# A nanobody against the strands and loops of a β-barrel protein

A β-sheet surface poses a mixed chemical problem: hydrophobic side chains lie among acids and bases, and a binder must cover the former without burying the latter unpaired. The target here was an outer membrane protein β-barrel domain-containing protein from Pasteurellaceae, and the binder was a nanobody (VHH). All structures and outcomes came from a predictive model's assessment of the interface, with nothing measured in an assay.

Target sequence: MKKLAFATLLGFASTAAFAAPVGQTFTGFGVGLDLTSTKYEHVKRATGVGVVVDYGIDYGNHLVGLVEGKVKLNKSKLLDRNDGAGSYAKVDEKWRANVSYLQGYRVLPDLLPYVKVGYSLTKFSGKDGETTNSGSIQRSVSETKGGFNYGFGAKYAVSSNFEVGAEYLRGRIKFDGESLNSNTFGANATYRF

Starting design: EVQLVESGGGVVQPGGSLRLSCAASGFTVSNYLMYWYRQAAGIERELIASIYKNGSTAYVDSVKGRFTISRDNSENTMYLQMNSLRAEDTGLYYCAKAYSASGFLILIGDLTYMVWGQGTLVTVSS

This is the structural model for those sequences.
Amino acid sequence: MKKLAFATLLGFASTAAFAAPVGQTFTGFGVGLDLTSTKYEHVKRATGVGVVVDYGIDYGNHLVGLVEGKVKLNKSKLLDRNDGAGSYAKVDEKWRANVSYLQGYRVLPDLLPYVKVGYSLTKFSGKDGETTNSGSIQRSVSETKGGFNYGFGAKYAVSSNFEVGAEYLRGRIKFDGESLNSNTFGANATYRF
Amino acid sequence: EVQLVESGGGVVQPGGSLRLSCAASGFTVSNYLMYWYRQAAGIERELIASIYKNGSTAYVDSVKGRFTISRDNSENTMYLQMNSLRAEDTGLYYCAKAYSASGFLILIGDLTYMVWGQGTLVTVSS
Repeated sequence: MKKLAFATLLGFASTAAFAAPVGQTFTGFGVGLDLTSTKYEHVKRATGVGVVVDYGIDYGNHLVGLVEGKVKLNKSKLLDRNDGAGSYAKVDEKWRANVSYLQGYRVLPDLLPYVKVGYSLTKFSGKDGETTNSGSIQRSVSETKGGFNYGFGAKYAVSSNFEVGAEYLRGRIKFDGESLNSNTFGANATYRF
Repeated sequence: EVQLVESGGGVVQPGGSLRLSCAASGFTVSNYLMYWYRQAAGIERELIASIYKNGSTAYVDSVKGRFTISRDNSENTMYLQMNSLRAEDTGLYYCAKAYSASGFLILIGDLTYMVWGQGTLVTVSS
């Protein structure tokens, strides 16, 4: 069962790759890995490793639209402050998930610059503590917040089944009347079925 | 305008009790992380108790089990019930409001950006 399903998937992927001529690049299902570097205001740069899944549709006239989902798999340390006198703060980005739409224009059969908009959910966790003349006190917090992202990038088809891409995104997370801005550089490698 | 007014301080004998009040205006107490600080003569203000918007509390070790932080949303007032008072509890007590409703933004922000009351004096003396 699993071996037959695996062989069928490989056969389908090979057929899909062979059946994706000029004008069909970047279309259909894709699964990939991405690397990100995100700078939130006031904290250190966070690196991310994630999985990306997308689906591309050729609208004609060199236009390609993709719907994309991403999940960042690793935790990132955003703040690790210790003054050596008993005061400390630690903040992590626990996970991030994104849903995005990419609107691209196929400038070459193998090159797709695009603009991107999306929505993210990010879980932050942190704790701080201090030691005073009266003893020590420690506090913990965990929040999941949503935000909008937008930016641009490009995809390049290295072969009929493999793409690499790079993008730049700006993000804004809303916290009850306040905002946290971010910049993200990302790189990815995608297998296209 | 955001304002905090402390009251309930006074002179009490060791082992006695006091209840401090922090009346708030310009914001809703239950939407923010709120704090009690204490300043003894010759030292900096120190955090002694906090209450998060979800109702969870934290206390410094020396007051744990003796002090209780609470709030009354209908009166928009935070309280500190102080029992089994000791001489070392003498000091000026301040309530404070975090600048943000978000615990995450507080952790990454500058804590000098708090709103403070004027303080109420507690003296524990025989």

Numbering runs sequentially along each chain and follows no antibody scheme. In the starting model, the binder's framework held the target's T132–I137 segment, while K53 in CDR2 formed a salt bridge with target D176. CDR3 lay across the strands, meeting target V91, F124, F175 and L180 as well as the acidic E143 and E178.

## CDR3 across the strands

Trial 1 placed G109R in CDR3, where the glycine had no consistent target contact. The substitution was predicted to be neutral and was not kept. The arginine formed salt bridges with target E41 and E178 and a hydrogen bond to the S179 backbone, while binder L107 lost target V141. These contacts do not explain the lack of gain.

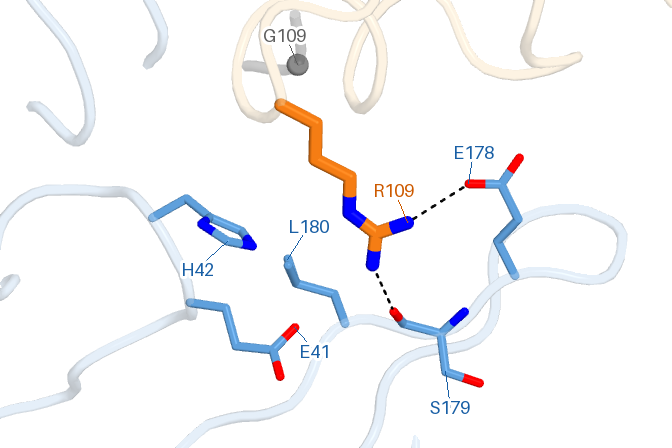
G109R near target E41, E178 and S179, with the old side chain in gray, the new one in orange and target residues in blue. In every panel, a dashed line is a polar contact in that particular model; only those that persist from model to model count as bonds in the text.

Trial 2, F104I, replaced a CDR3 ring that rested against target L78, V91, F124, F175 and L180. The variant outperformed the start in silico and became the best design so far. Isoleucine kept target F124 and F175 and exchanged the others for S125, V141 and E143, suggesting that a smaller, branched side chain settled more comfortably on these strands.

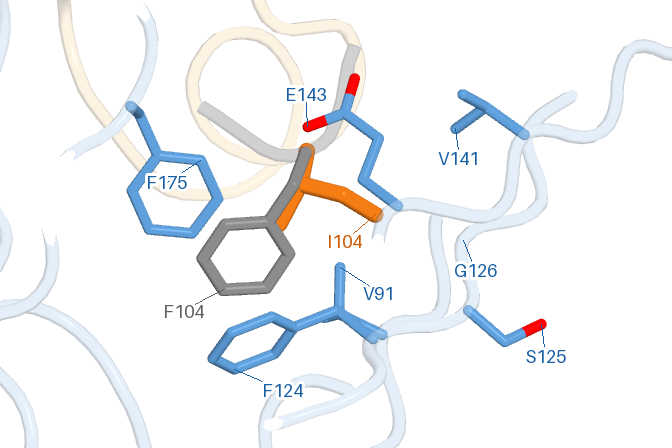
F104I among target F124, S125, V141, E143 and F175.

In trial 3, D110N removed the charge from a CDR3 aspartate that had no regular partner on the target. The ranking hardly moved, and aspartate stayed. Asparagine only grazed target R81, probably too lightly to matter.

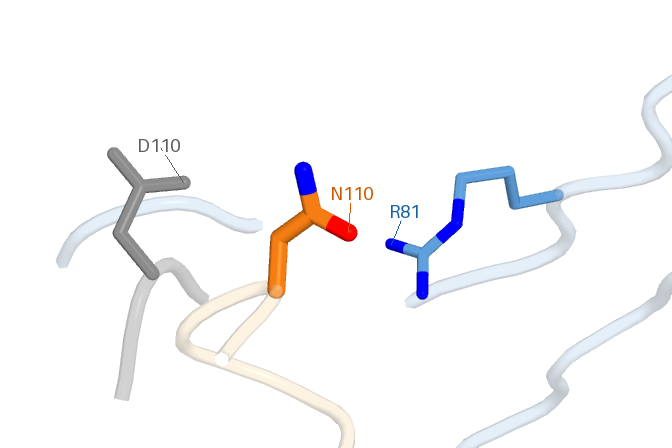
D110N near target R81, with the old binder laid onto the new pose.

Trial 4 made G103F at a CDR3 glycine whose backbone hydrogen-bonded to target E143. This design was predicted to bind far better and was carried forward. The backbone bond disappeared, but the ring spread over target G126, K127, D128, R139 and V141, and binder Y52 gained a hydrogen bond to target E143. Because target G126 has no side chain, it plausibly left room for a flat ring to lie against the sheet.

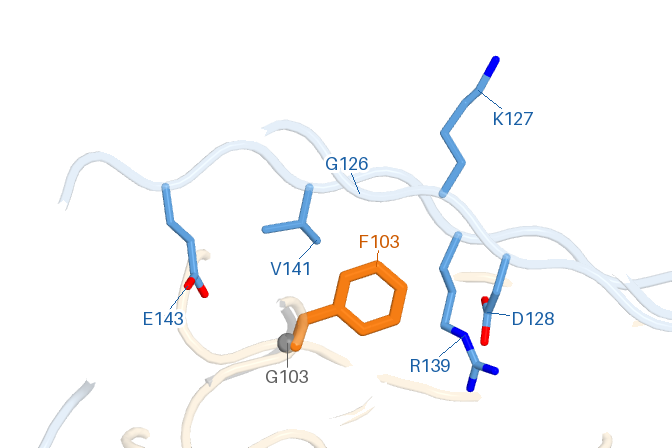
G103F with target G126, K127, D128, R139 and V141.

Trial 5 tested I104Y, where isoleucine now touched target F124, S125, E143 and F175. The result was a far poorer predicted binder, so isoleucine remained. Tyrosine contacted target F175 and L180, while binder S102 lost its hydrogen bond to target E143 and binder F103 lost target K127. Since both aromatic residues ranked below isoleucine, a ring here probably displaced the loop from its preferred position.

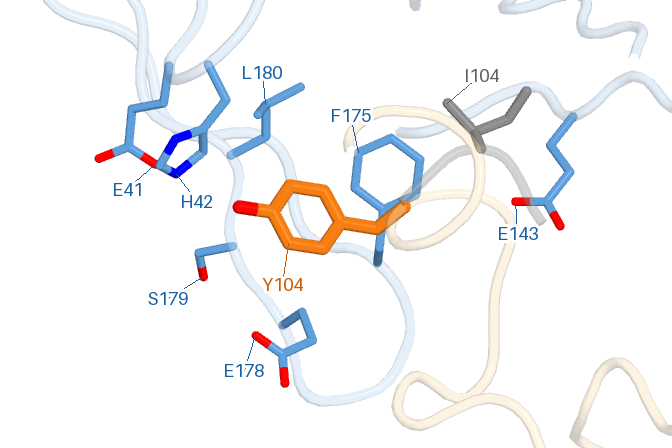
I104Y with target E143, F175 and L180.

Trial 6 introduced G109R into the design carrying G103F+F104I, in which the glycine still lacked a stable contact. It ranked better and was retained. Arginine again paired with target E41 and E178 and bonded to the S179 backbone. The same contacts had brought no gain in trial 1, so their value apparently depended on the rest of CDR3.

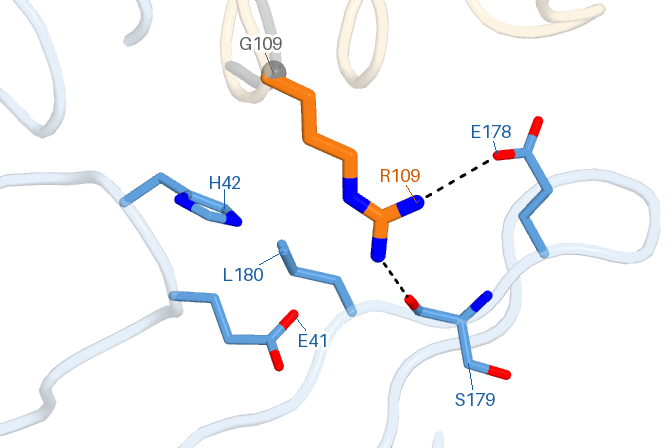
G109R with target E41, H42, E178 and S179.

## CDR2 and CDR3 along the I137–E143 strand of the target

Trial 7, S56G, removed a CDR2 side chain that only brushed target V141. It was predicted to be strongly deleterious and was dropped. Glycine made no lasting contact, and binder Y52 traded its hydrogen bond to target E143 for packing against R139. So small a direct contact hardly accounts for the loss; glycine's flexibility may have unsettled CDR2.

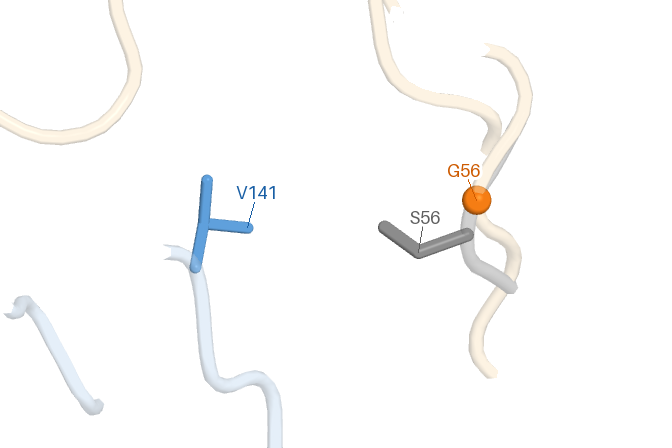
S56G beside target V141.

In trial 8, F103E put an acid in place of the ring covering target G126–D128, R139 and V141. The variant underperformed in silico, and phenylalanine stayed. Glutamate kept only V141 from that patch and, although the backbone bond to target E143 returned, its charge sat close to that acid. Lost packing and repulsion probably both contributed.

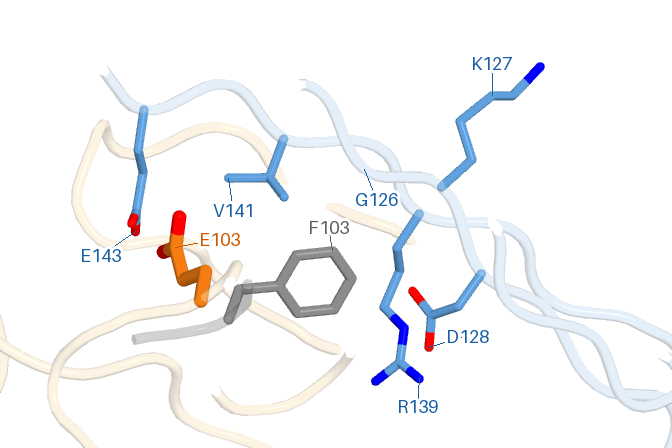
F103E with target G126, D128, R139, V141 and E143.

Trial 9 made Y59V in CDR2, where tyrosine lightly touched target S136 and I137. It ranked worse and was discarded. Valine touched the same pair just as lightly, so the local contacts offer no explanation. Elsewhere, binder D61 lost its packing against target G135 and binder S100 its bond to target E178, which may reflect an indirect shift.

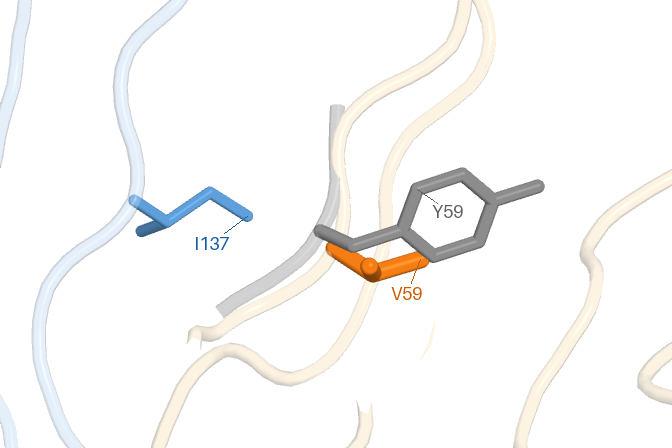
Y59V beside target I137.

## Polar positions in CDR3 and CDR2

Trial 10, R109T, replaced the arginine that engaged target E41, E178 and S179. Predicted binding was worse, and arginine was kept. Threonine merely skimmed target H42. Short and uncharged, it presumably could not stand in for a long cation reaching both acids, consistent with trial 6.

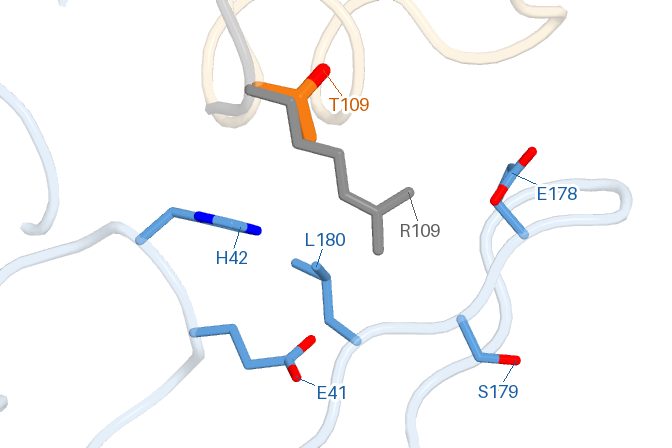
R109T with target E41, H42, E178 and S179.

Trial 11 tried N54D at a CDR2 asparagine in marginal contact with target V141. It ranked level with the best design so far and was not adopted. Aspartate made the same faint contact, suggesting that this peripheral position tolerated a negative charge.

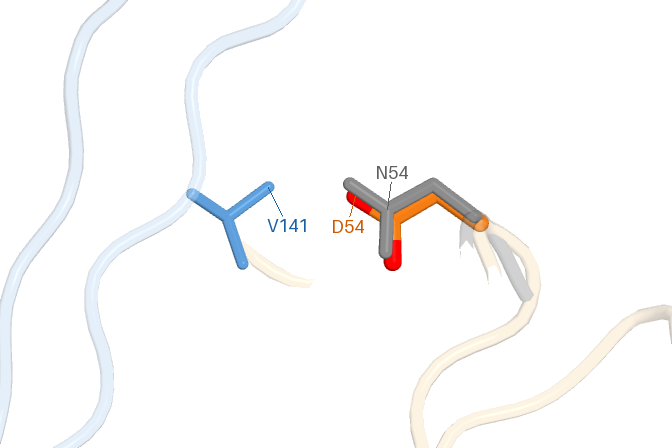
N54D beside target V141.

## CDR3 around target R81, V91 and L180

In trial 12, I108W enlarged a CDR3 residue that sat against target V43, V91 and L180. The predicted effect was neutral, and isoleucine stayed. Tryptophan added target Y40, H42, L78, F124 and F175, plus a hydrogen bond to the E41 backbone. However, binder R109 lost its salt bridge to target E41, and binder S100 its bond to target E178. Broader packing and polar losses may have cancelled.

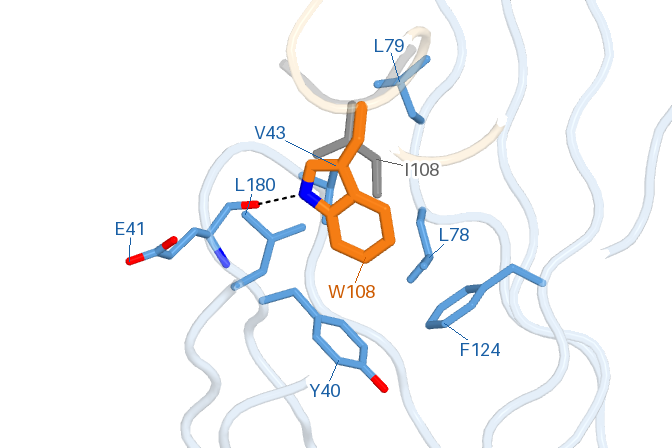
I108W among target Y40, E41, V43, L78, F124 and L180.

Trial 13 was L107M, at a CDR3 leucine that lay against target V91, G126, K127 and D128 and bonded through its backbone to target R81. The design was a poorer predicted binder and was set aside. Methionine kept most of these contacts but exchanged target D128 for A89, while binder F103 lost target K127 and binder L105 lost target L180. The flexible, unbranched chain may have supported its neighbours less well.

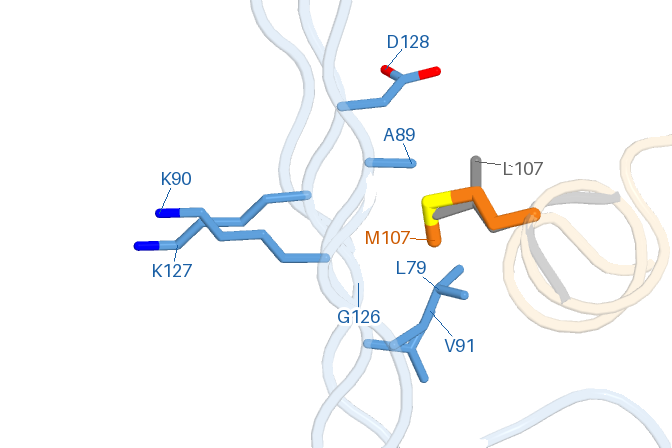
L107M with target A89, V91, G126, K127 and D128.

Trial 14 applied D110N to an aspartate that by now packed against target R81 and formed a salt bridge with it. The variant ranked about the same and was not carried forward. Asparagine preserved the packing and made a hydrogen bond to that arginine, which apparently served as well as the ion pair.

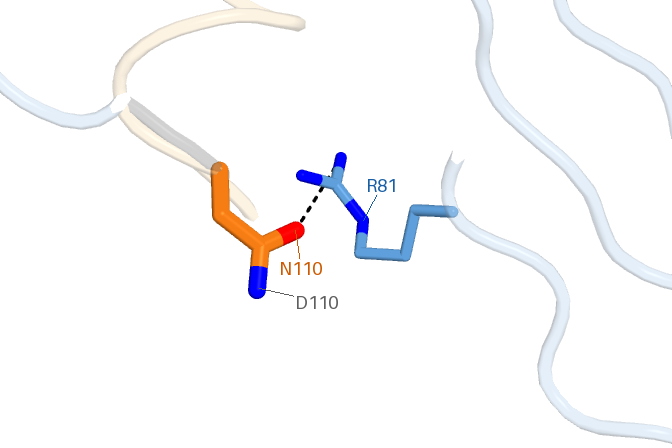
D110N beside target R81.

In trial 15, L107T shortened the side chain spanning target V91 and G126–D128. It was predicted to bind worse, so leucine remained. Threonine held the backbone bond to target R81 but packed only against V91. Together with methionine, this suggests that the site needed both leucine's reach and its shape.

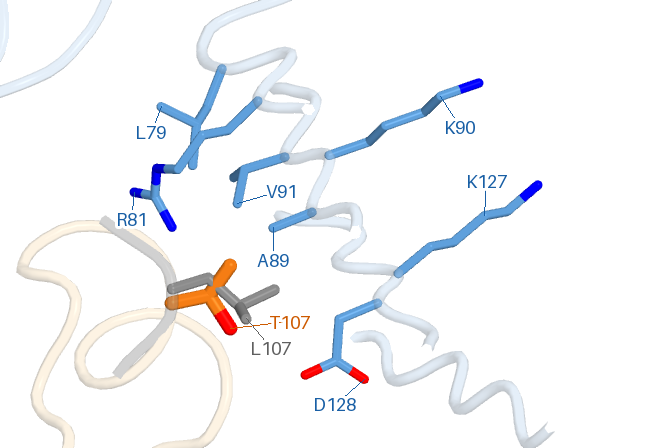
L107T with target R81, V91, K127 and D128.

Trial 16, L105I, moved the branch point of a CDR3 side chain touching target F175, E178 and L180. The ranking was essentially unchanged, and leucine stayed. Isoleucine lost target E178 but kept F175 and L180, so the hydrophobic contacts were probably the ones that counted.

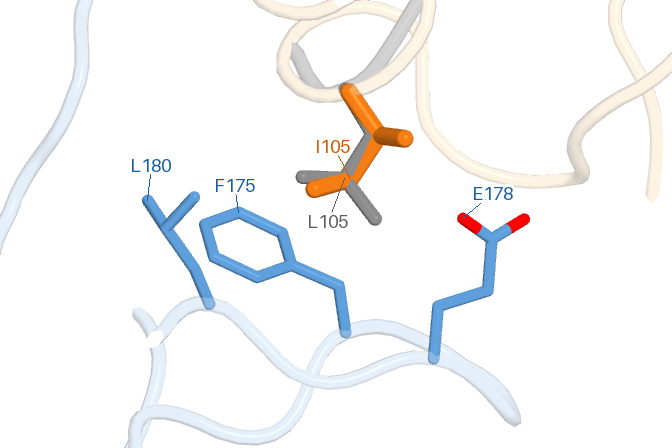
L105I with target F175, E178 and L180.

## The interface as a whole

The best design overall came from trial 6 and carried G103F+F104I+G109R. It ranked far better than the start, and its interface was predicted with confidence.

Final design: EVQLVESGGGVVQPGGSLRLSCAASGFTVSNYLMYWYRQAAGIERELIASIYKNGSTAYVDSVKGRFTISRDNSENTMYLQMNSLRAEDTGLYYCAKAYSASFILILIRDLTYMVWGQGTLVTVSS

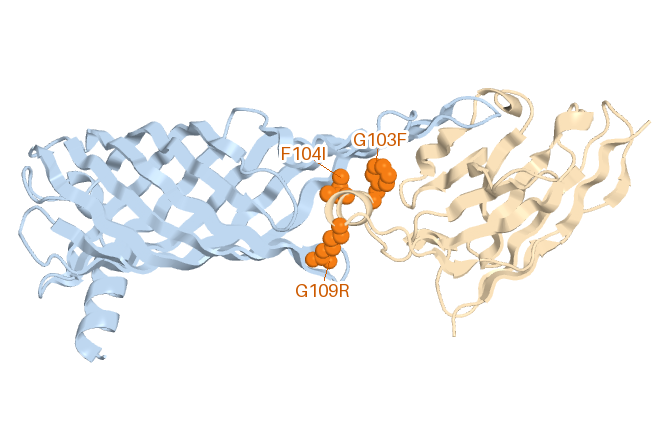
The final complex, with the target in pale blue, the binder in pale orange and side chains that differ from the start as orange spheres.

The predictions favored a hydrophobic CDR3 shaped to the strands: an aromatic ring at binder position 103 over target G126, a compact branched residue at 104 against target F124 and F175, and leucine at 107 beside target V91. Binder positions 105 and 108 each tolerated the other hydrophobic residue tried. With F103 and I104 in place, the models preferred arginine at 109, reaching target E41 and E178, while binder positions 54 and 110 accepted either an acid or an amide. The framework contacts with target T132–I137 and the K53 salt bridge to target D176 were present in both the starting and final models, but no substitution tested them.

The predictions argued against aromatic rings at binder position 104, glycine or an acid at 103, methionine or threonine at 107, and threonine at 109. They also favored keeping binder S56 and Y59, which mattered although they scarcely met the target.